Side-chain replacements in an antibody Fv against Marinobacter methylaspartate mutase

The Fv covers a surface of Marinobacter methylaspartate mutase formed by several helices, a short strand and the loop at the end of the target sequence. All structures and binding changes described here come from computation, and none has been observed experimentally.

Target sequence: MKKTCSKTVILGVAESDAHVVANKLIEARLEASGYEVVNLGACTPLSEFGQAYENHPESVAILIGTLNGHALQDLSDLLWMKQKFAVNCPVIVGGKLGLSPGKAQRVGQTLLNRGVDALINDIEDVLSYIQQGQYGLAKTG

Starting Fv: VH: QVQLQQPGSELVRPGASVKLSCKASGYYFKYRLMHWVKQRPGQGLEWIGNIYPYDGYSNYNEKFKRKATLTVDTSSNTAYMELSSLTSEDSAVYFCTVLAHDYWGQGTSVTVSS VL: DVVMTQTPLSLPVSLGDQASISCRSSQSVVDEGGNIYLHWYLQKPGQSPKLLIYKVSNRASGVPDRFSGSGSGTDFTLKISRVEAEDLGVYFCSQSLDAPYTFGGGTKLEIK

Structure prediction before any mutation:
Amino acid sequence: MKKTCSKTVILGVAESDAHVVANKLIEARLEASGYEVVNLGACTPLSEFGQAYENHPESVAILIGTLNGHALQDLSDLLWMKQKFAVNCPVIVGGKLGLSPGKAQRVGQTLLNRGVDALINDIEDVLSYIQQGQYGLAKTG
Amino acid sequence: QVQLQQPGSELVRPGASVKLSCKASGYYFKYRLMHWVKQRPGQGLEWIGNIYPYDGYSNYNEKFKRKATLTVDTSSNTAYMELSSLTSEDSAVYFCTVLAHDYWGQGTSVTVSS
Amino acid sequence: DVVMTQTPLSLPVSLGDQASISCRSSQSVVDEGGNIYLHWYLQKPGQSPKLLIYKVSNRASGVPDRFSGSGSGTDFTLKISRVEAEDLGVYFCSQSLDAPYTFGGGTKLEIK
Repeated sequence: MKKTCSKTVILGVAESDAHVVANKLIEARLEASGYEVVNLGACTPLSEFGQAYENHPESVAILIGTLNGHALQDLSDLLWMKQKFAVNCPVIVGGKLGLSPGKAQRVGQTLLNRGVDALINDIEDVLSYIQQGQYGLAKTG
Repeated sequence: QVQLQQPGSELVRPGASVKLSCKASGYYFKYRLMHWVKQRPGQGLEWIGNIYPYDGYSNYNEKFKRKATLTVDTSSNTAYMELSSLTSEDSAVYFCTVLAHDYWGQGTSVTVSS
Repeated sequence: DVVMTQTPLSLPVSLGDQASISCRSSQSVVDEGGNIYLHWYLQKPGQSPKLLIYKVSNRASGVPDRFSGSGSGTDFTLKISRVEAEDLGVYFCSQSLDAPYTFGGGTKLEIK
């Protein structure tokens, strides 16, 4: 039992499909590491991520899974969402961003320009990121 | 305090290659896009490409795709750009930059001299 | 590729003057969410570029309010209400909607 409050992670999937399985595995791994998980499930619009943060302002990260072809549209309002809900934690995106490495890289680059704080596909790397803190959150998006 | 340290100048011969370094400190290098920008004397800025250090994926301006190769060493927080088959057109200042956070190196002046 | 065209190429001023710099993009720099990826940089002699204005009109941290940006469509403007000595240098507009990212040719702000 921790003496300090459990840290909260907001988790969801921008698209539903193969990421639903990964979403539940990610939740389980986070819980095993002592995090409280607010799992929004699949087909989650940015406004629901923002609302969840408003309800859990102690959250140390927002994790969004996404699939190829829809990530740019689904996350196009990320900077607006961060401002509207005063989001002060990193937004971390993972998943399949494109059908080829070149397209995936280009989509990822655009997402980082739109306020995504890190692109991370391995849950162990997400955990390391969260444990190191929130250095250098994107400002210009 | 963020720093992107680049060597000040490189003198190279035509046809050779040069590998430019950009050593980062003071921010989370692994999870920020590192960009490279070319500036010829008295001219504007050209984006060469970028690399995401976490996974090593590079995206290139088509103009530089056969000229530049971007790599990183996350253990030393250092980004590299190798320029190949150098000509006088490659004489320029080359900046490394984290555009989203407005971090810039001071630039390396590459001179290709016959 | 998105071509960024700046005018004028050279802008001689006296200290205290108002300055205005135009940038035109060859195509839209707006994403599906309505975000406009048009930015302004200042490069002083012997220095690297430094961000002044991002996304048309947002001043970067530490940038004085005498700098303002505006525009819509493909036409954008940077204004300096009262030029000071530290404002001298070359101004670039840029777009970052999609790669390749592109820059304007620059406008040199210099003393008459």

Numbering is sequential along each chain, and binder residues carry the prefix VH or VL. Initially, VH lies against the target's Q105–L112 helical segment, A118–I120 strand and D125–Y129 region, while VL reaches S76 and R114. Both chains meet T140. Each variant is built from the current lead, beginning with this Fv.

1. The binder bearing VH N50→H, Y52→N and Y57→S is predicted to underperform the current lead by a wide margin. In the lead, VH N50 hydrogen-bonds to target Q109, VH Y57 rests against Q105, and VH Y52 covers L112 and L119 while bonding to the L119 backbone. The variant has no reliable placement. Losing both aromatic rings plausibly strips away much of CDR-H2's contact surface.

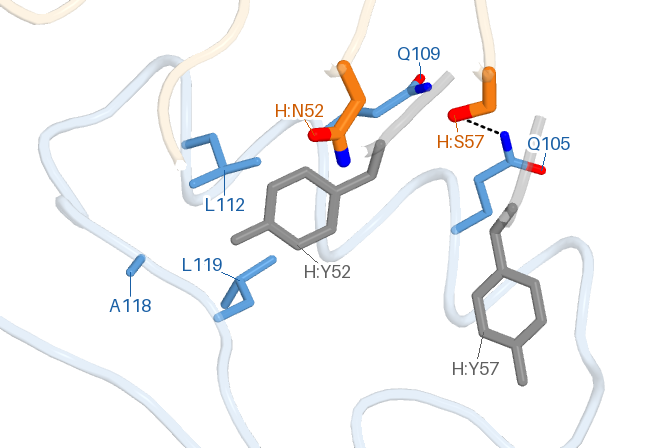
VH Y52→N and Y57→S near target Q105, Q109, L112 and L119, with old side chains gray, new ones orange and target residues blue. Dashes in these pictures mark polar contacts in a single prediction; some don't hold up in repeat predictions, and the text doesn't count them.

2. VH P53→A, S58→A and H101→N, placed in the current lead, leave predicted binding about where it was. VH positions 53 and 58 make no sustained contact in either form. VH H101 contacts target A138 and bonds to its backbone, whereas the asparagine bonds to the L137 backbone. Despite further contacts with K139 and T140, the exchange appears neutral, and it is not retained.

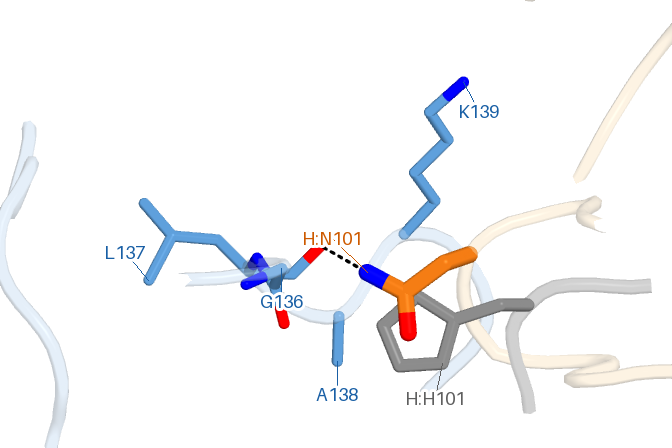
VH H101→N beside target G136, L137, A138 and K139.

3. For VH Y52→F with VL L97→N and Y101→K, the predicted outcome is a large loss of affinity. Phenylalanine keeps the ring but lacks the hydroxyl to bond with the target L119 backbone. The original VL residues only graze T110, N113 and R114, although the new lysine could bring positive charge near R114. Either effect might contribute, but the complex is too uncertain to tell.

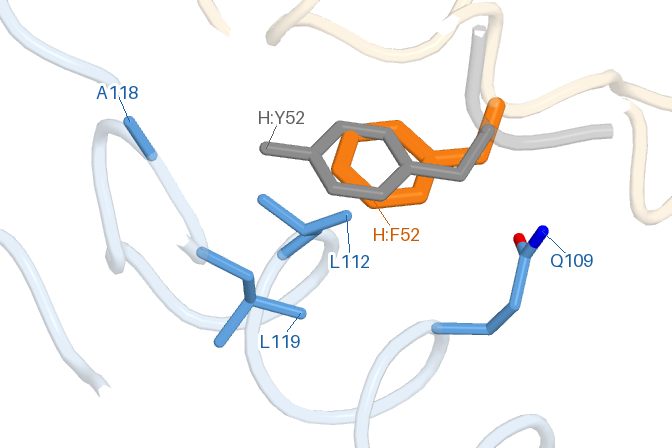
VH Y52→F with target Q109, L112, A118 and L119.

4. With VH Y52→F, VH L99→P and VL G33→R, predicted affinity declines steeply from the current lead. No dependable binding geometry emerges. The hydroxyl directed at target L119 is again missing. However, proline may also distort CDR-H3, where VH L99 has no lasting contact, and arginine crowds a position that only skims S76 and D77.

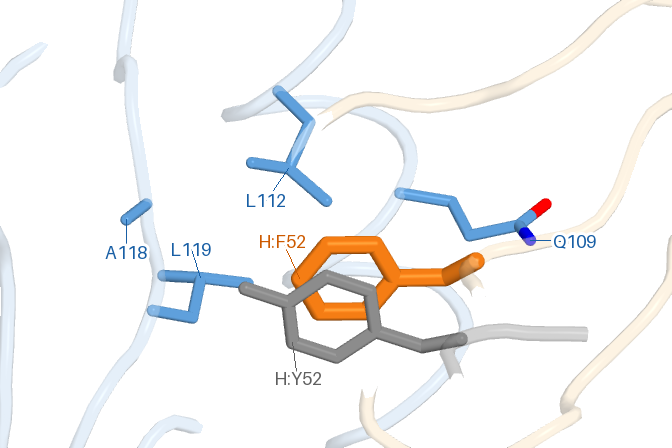
VH Y52→F shown against target Q109, L112, A118 and L119.

5. VH N50→Y, VH A100→N and VL G33→N leave the Fv a much weaker predicted binder. In the lead, VH N50 bonds to target Q109, the VH A100 backbone bonds to T140, and VL G33 lies beside S76 and D77. Every replacement adds bulk, so crowding is a reasonable inference, although the variant's position on the target is unresolved.

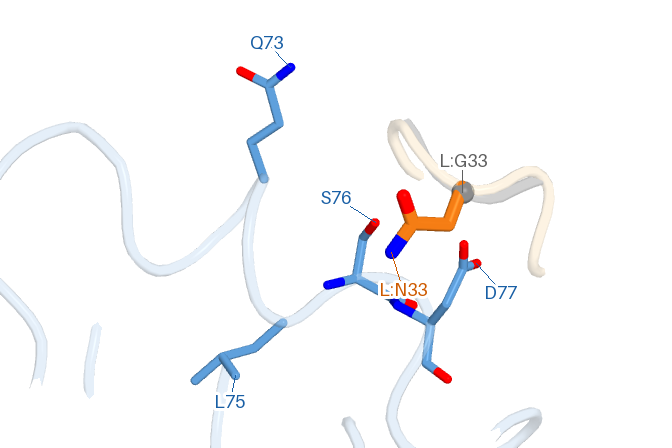
VL G33→N near target Q73, S76 and D77, with the variant overlaid on the earlier design's pose.

6. Per the model, VH Y57→F with VL G33→D probably lowers affinity. VH F57 keeps the tyrosine's contact with target Q105. VL D33 gains contact and a hydrogen bond with S76, but places its negative charge close to D77. That repulsion may outweigh the new bond.

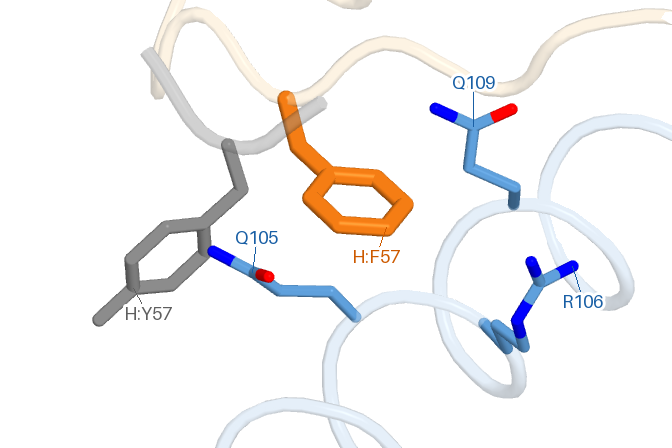
VH Y57→F beside target Q105, R106 and Q109.

7. The binder bearing VH Y28→F, Y31→R and Y52→F is predicted to fall far short of the current lead. It cannot be placed with confidence. The phenylalanines lack the hydroxyls available for bonding to target Q132 and the L119 backbone. Arginine replaces a ring lying on A118, I120 and Y129, a largely nonpolar patch that should suit a charge poorly.

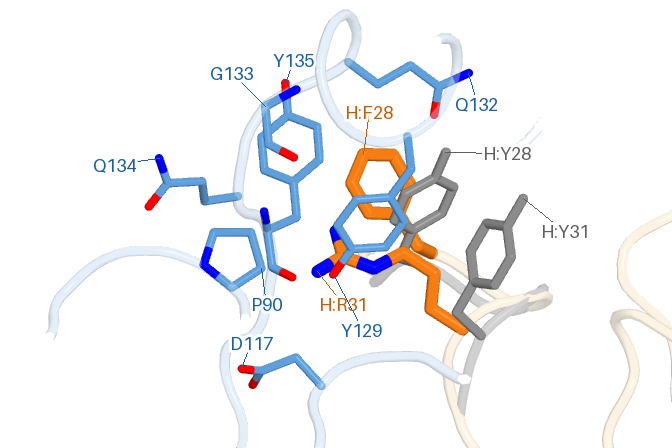
VH Y31→R and Y28→F near target D117, Y129 and Q132, with the variant superimposed on the earlier design's pose.

8. VH L33→I with VL L97→T and Y101→R, introduced into the current lead, shifts predicted binding very unfavorably. VH L33 fits against target Q109 and L112, where isoleucine's branch near the backbone may fit less well. As in variant 3, VL L97 becomes polar and VL Y101 positive near target N113 and R114, this time with VH Y52 intact. No credible complex is available to separate these effects.

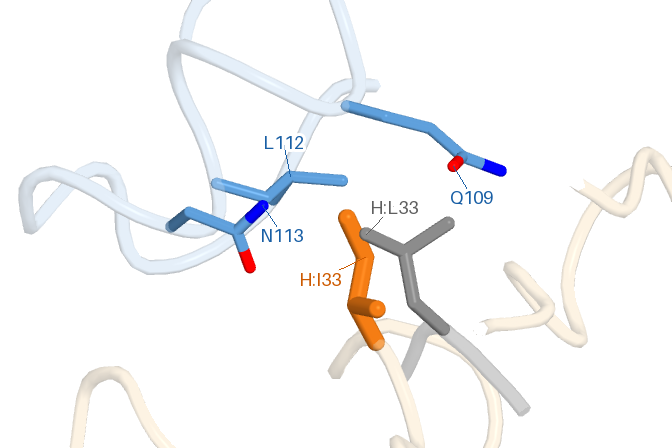
VH L33→I with target Q109, L112 and N113.

9. For VH Y28→W, Y57→F and D102→Q, the predicted outcome is a gain of affinity. VH W28 retains contact with target Y129 and Q132 but loses the hydrogen bond to Q132. VH F57 extends its contact from Q105 to R106, and its backbone bonds to Q109. VH Q102 brushes T140, which the aspartate did not steadily reach, and VL Y54 gains contact with G141. Broader packing may explain the gain, though no replacement is isolated. This variant becomes the current lead.

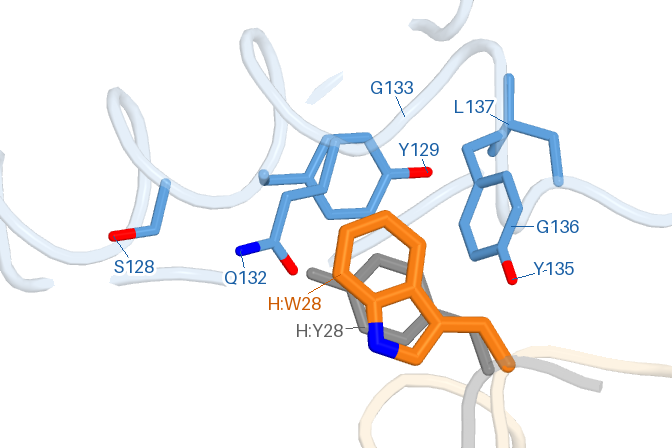
VH Y28→W beside target Y129, Q132 and Y135.

10. With VH Y54→K, VL G33→D and VL Y37→W, predicted affinity drops sharply from the current lead. VH Y54 lies on target I120 and D125, bonding to D125 and the N121 backbone. Lysine could pair with D125 but cannot reproduce the ring's flat surface. VL D33 risks repulsion from D77 again, while tryptophan enlarges the ring against R114. The model settles on no clear arrangement.

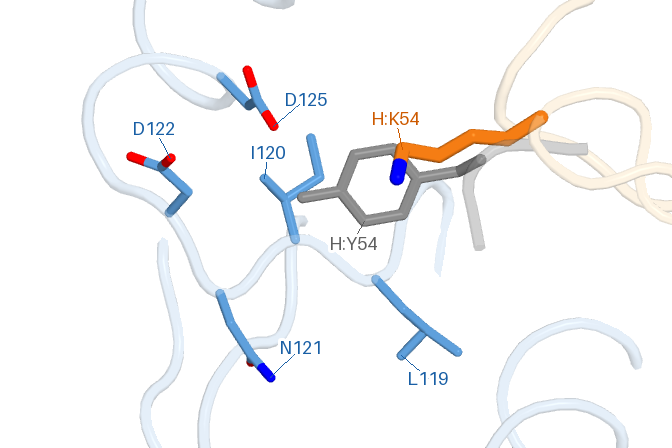
VH Y54→K near target I120, N121, D122 and D125.

11. VH Y52→R and VL D98→S leave the Fv a far weaker binder in the prediction. Arginine substitutes a charge for the ring covering target L112 and L119, and serine gives up the salt bridge from VL D98 to R114. Both are plausible costs, and the resulting complex is poorly defined.

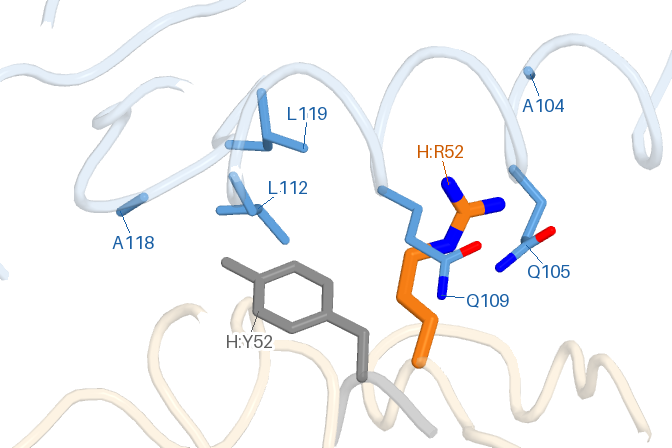
VH Y52→R with target Q105, Q109, L112 and L119.

12. Per the model, VL G33→A with Y37→F probably reduces affinity. VL A33 sits more closely against target S76 and D77 than glycine does, and VL F37 keeps the contact with R114. These contacts do not explain the decline. A loop shape that favors glycine is one possibility.

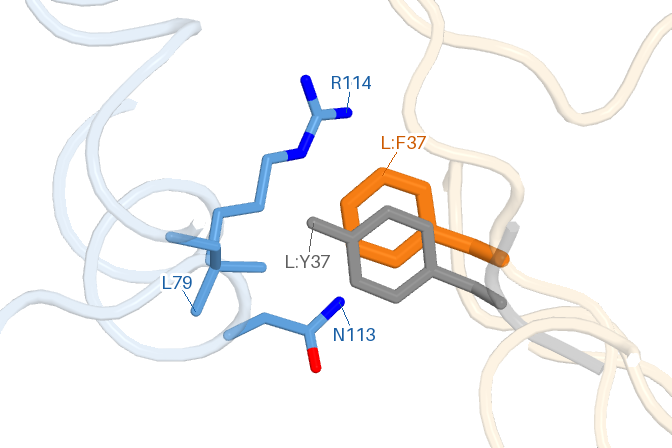
VL Y37→F beside target L79, N113 and R114.

13. The binder bearing VH H101→M, VL Y37→W and VL S96→A is predicted to outperform the current lead. VL W37 still lies against target R114, VL A96 still grazes N113, and VH position 101 now has no persistent contact with either side chain. Elsewhere, VH R32 bonds to the V116 backbone, VL N35 bonds to the S76 backbone and VL E32 reaches Q73, while VL Y54 loses G141. The benefit may come from a slight reseating of the Fv. All three replacements are carried forward.

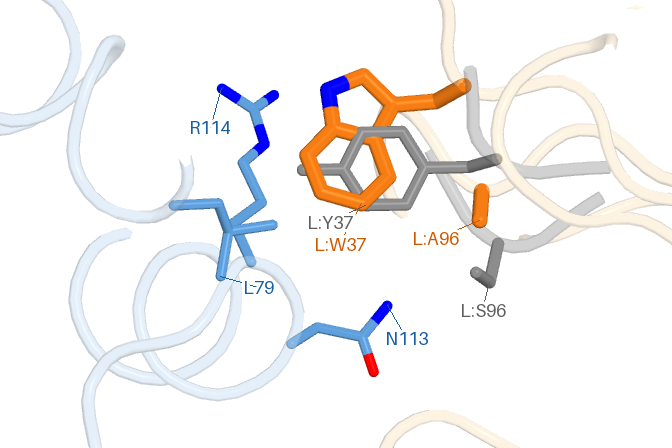
VL Y37→W and S96→A near target L79, N113 and R114.

14. VH W28→G and M34→I, placed in the current lead, shift predicted binding favorably. The tryptophan's contacts with target Y129, Q132 and Q134 give way to a main-chain hydrogen bond between VH G28 and Y135. VH position 34 has no stable contact before or after. VH R32 and L99 gain contact with G136, and VH A100 with G141, suggesting that the target's terminal loop settles closer once the ring is gone. The pair is retained in the new lead.

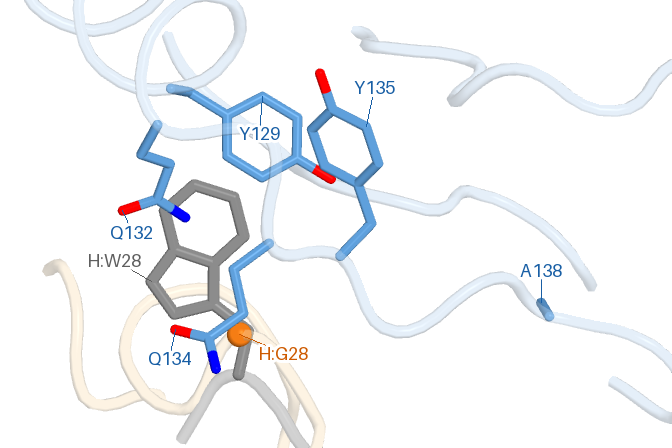
VH W28→G with target Y129, Q132, Q134 and Y135.

15. For VH Y27→I, R32→I and Y54→N, the predicted outcome is a loss of affinity. VH I27 makes firmer contact with target G136, but VH I32 loses that contact along with arginine's bonds to the L112, V116 and D117 backbones. VH N54 only skims L119, giving up the tyrosine's hold on I120 and D125. Small gains and losses occur elsewhere along the interface, but the lost arginine and tyrosine interactions probably dominate. The lead is unchanged.

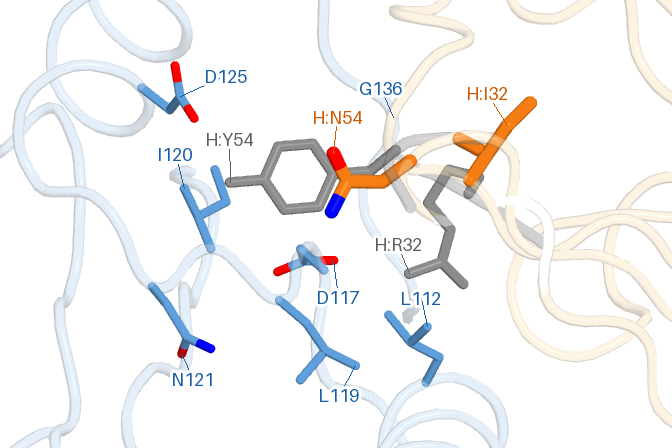
VH R32→I and Y54→N near target L112, D117, I120 and D125.

Variant 14 is the best design overall, with a confidently modelled interface and much stronger predicted binding than the start. It carries VH Y28→G, M34→I, Y57→F, H101→M and D102→Q, together with VL Y37→W and S96→A.

Final Fv: VH: QVQLQQPGSELVRPGASVKLSCKASGYGFKYRLIHWVKQRPGQGLEWIGNIYPYDGFSNYNEKFKRKATLTVDTSSNTAYMELSSLTSEDSAVYFCTVLAMQYWGQGTSVTVSS VL: DVVMTQTPLSLPVSLGDQASISCRSSQSVVDEGGNIWLHWYLQKPGQSPKLLIYKVSNRASGVPDRFSGSGSGTDFTLKISRVEAEDLGVYFCSQALDAPYTFGGGTKLEIK

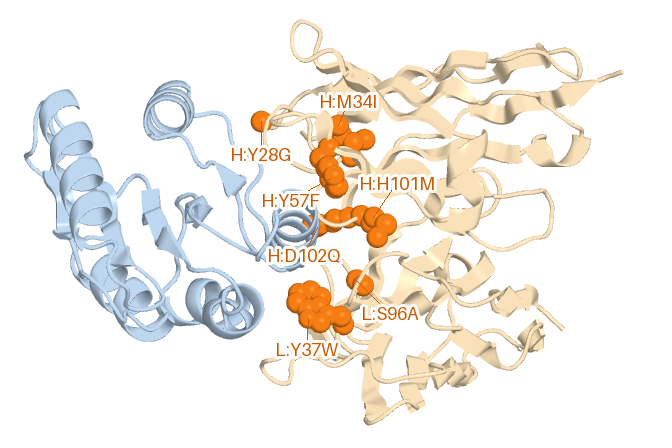
The final complex, with the target pale blue, the binder pale orange and side chains that differ from the start shown as orange spheres.

The predictions favor aromatic and aliphatic cover over the target's nonpolar center: VH Y31 on A118, I120 and Y129, VH L33 on L112, VH Y52 on L112 and L119, and VH Y54 on I120. Polar groups complete the fit, with VH Y52 bonding to the L119 backbone, VH Y54 to D125, VH N50 to Q109, and VH R32 to the backbone around V116. Target R114 is met by acidic VL D31, E32 and D98 and by the ring of VL W37, while N113 bonds to VH H35 and VL Y101. At the edges, phenylalanine at VH 57 suits Q105 and R106, and glycine at VH 28 suits the terminal loop.

Because replacements always come in groups, the cautions are inferences. The predictions disfavor replacing VH Y52, even with phenylalanine, enlarging VH N50, removing the rings at VH 31 and 54, and adding positive charge or removing negative charge near R114. Every variant that replaces VL G33 also fares worse, and an acidic side chain there brings the added liability of facing target D77.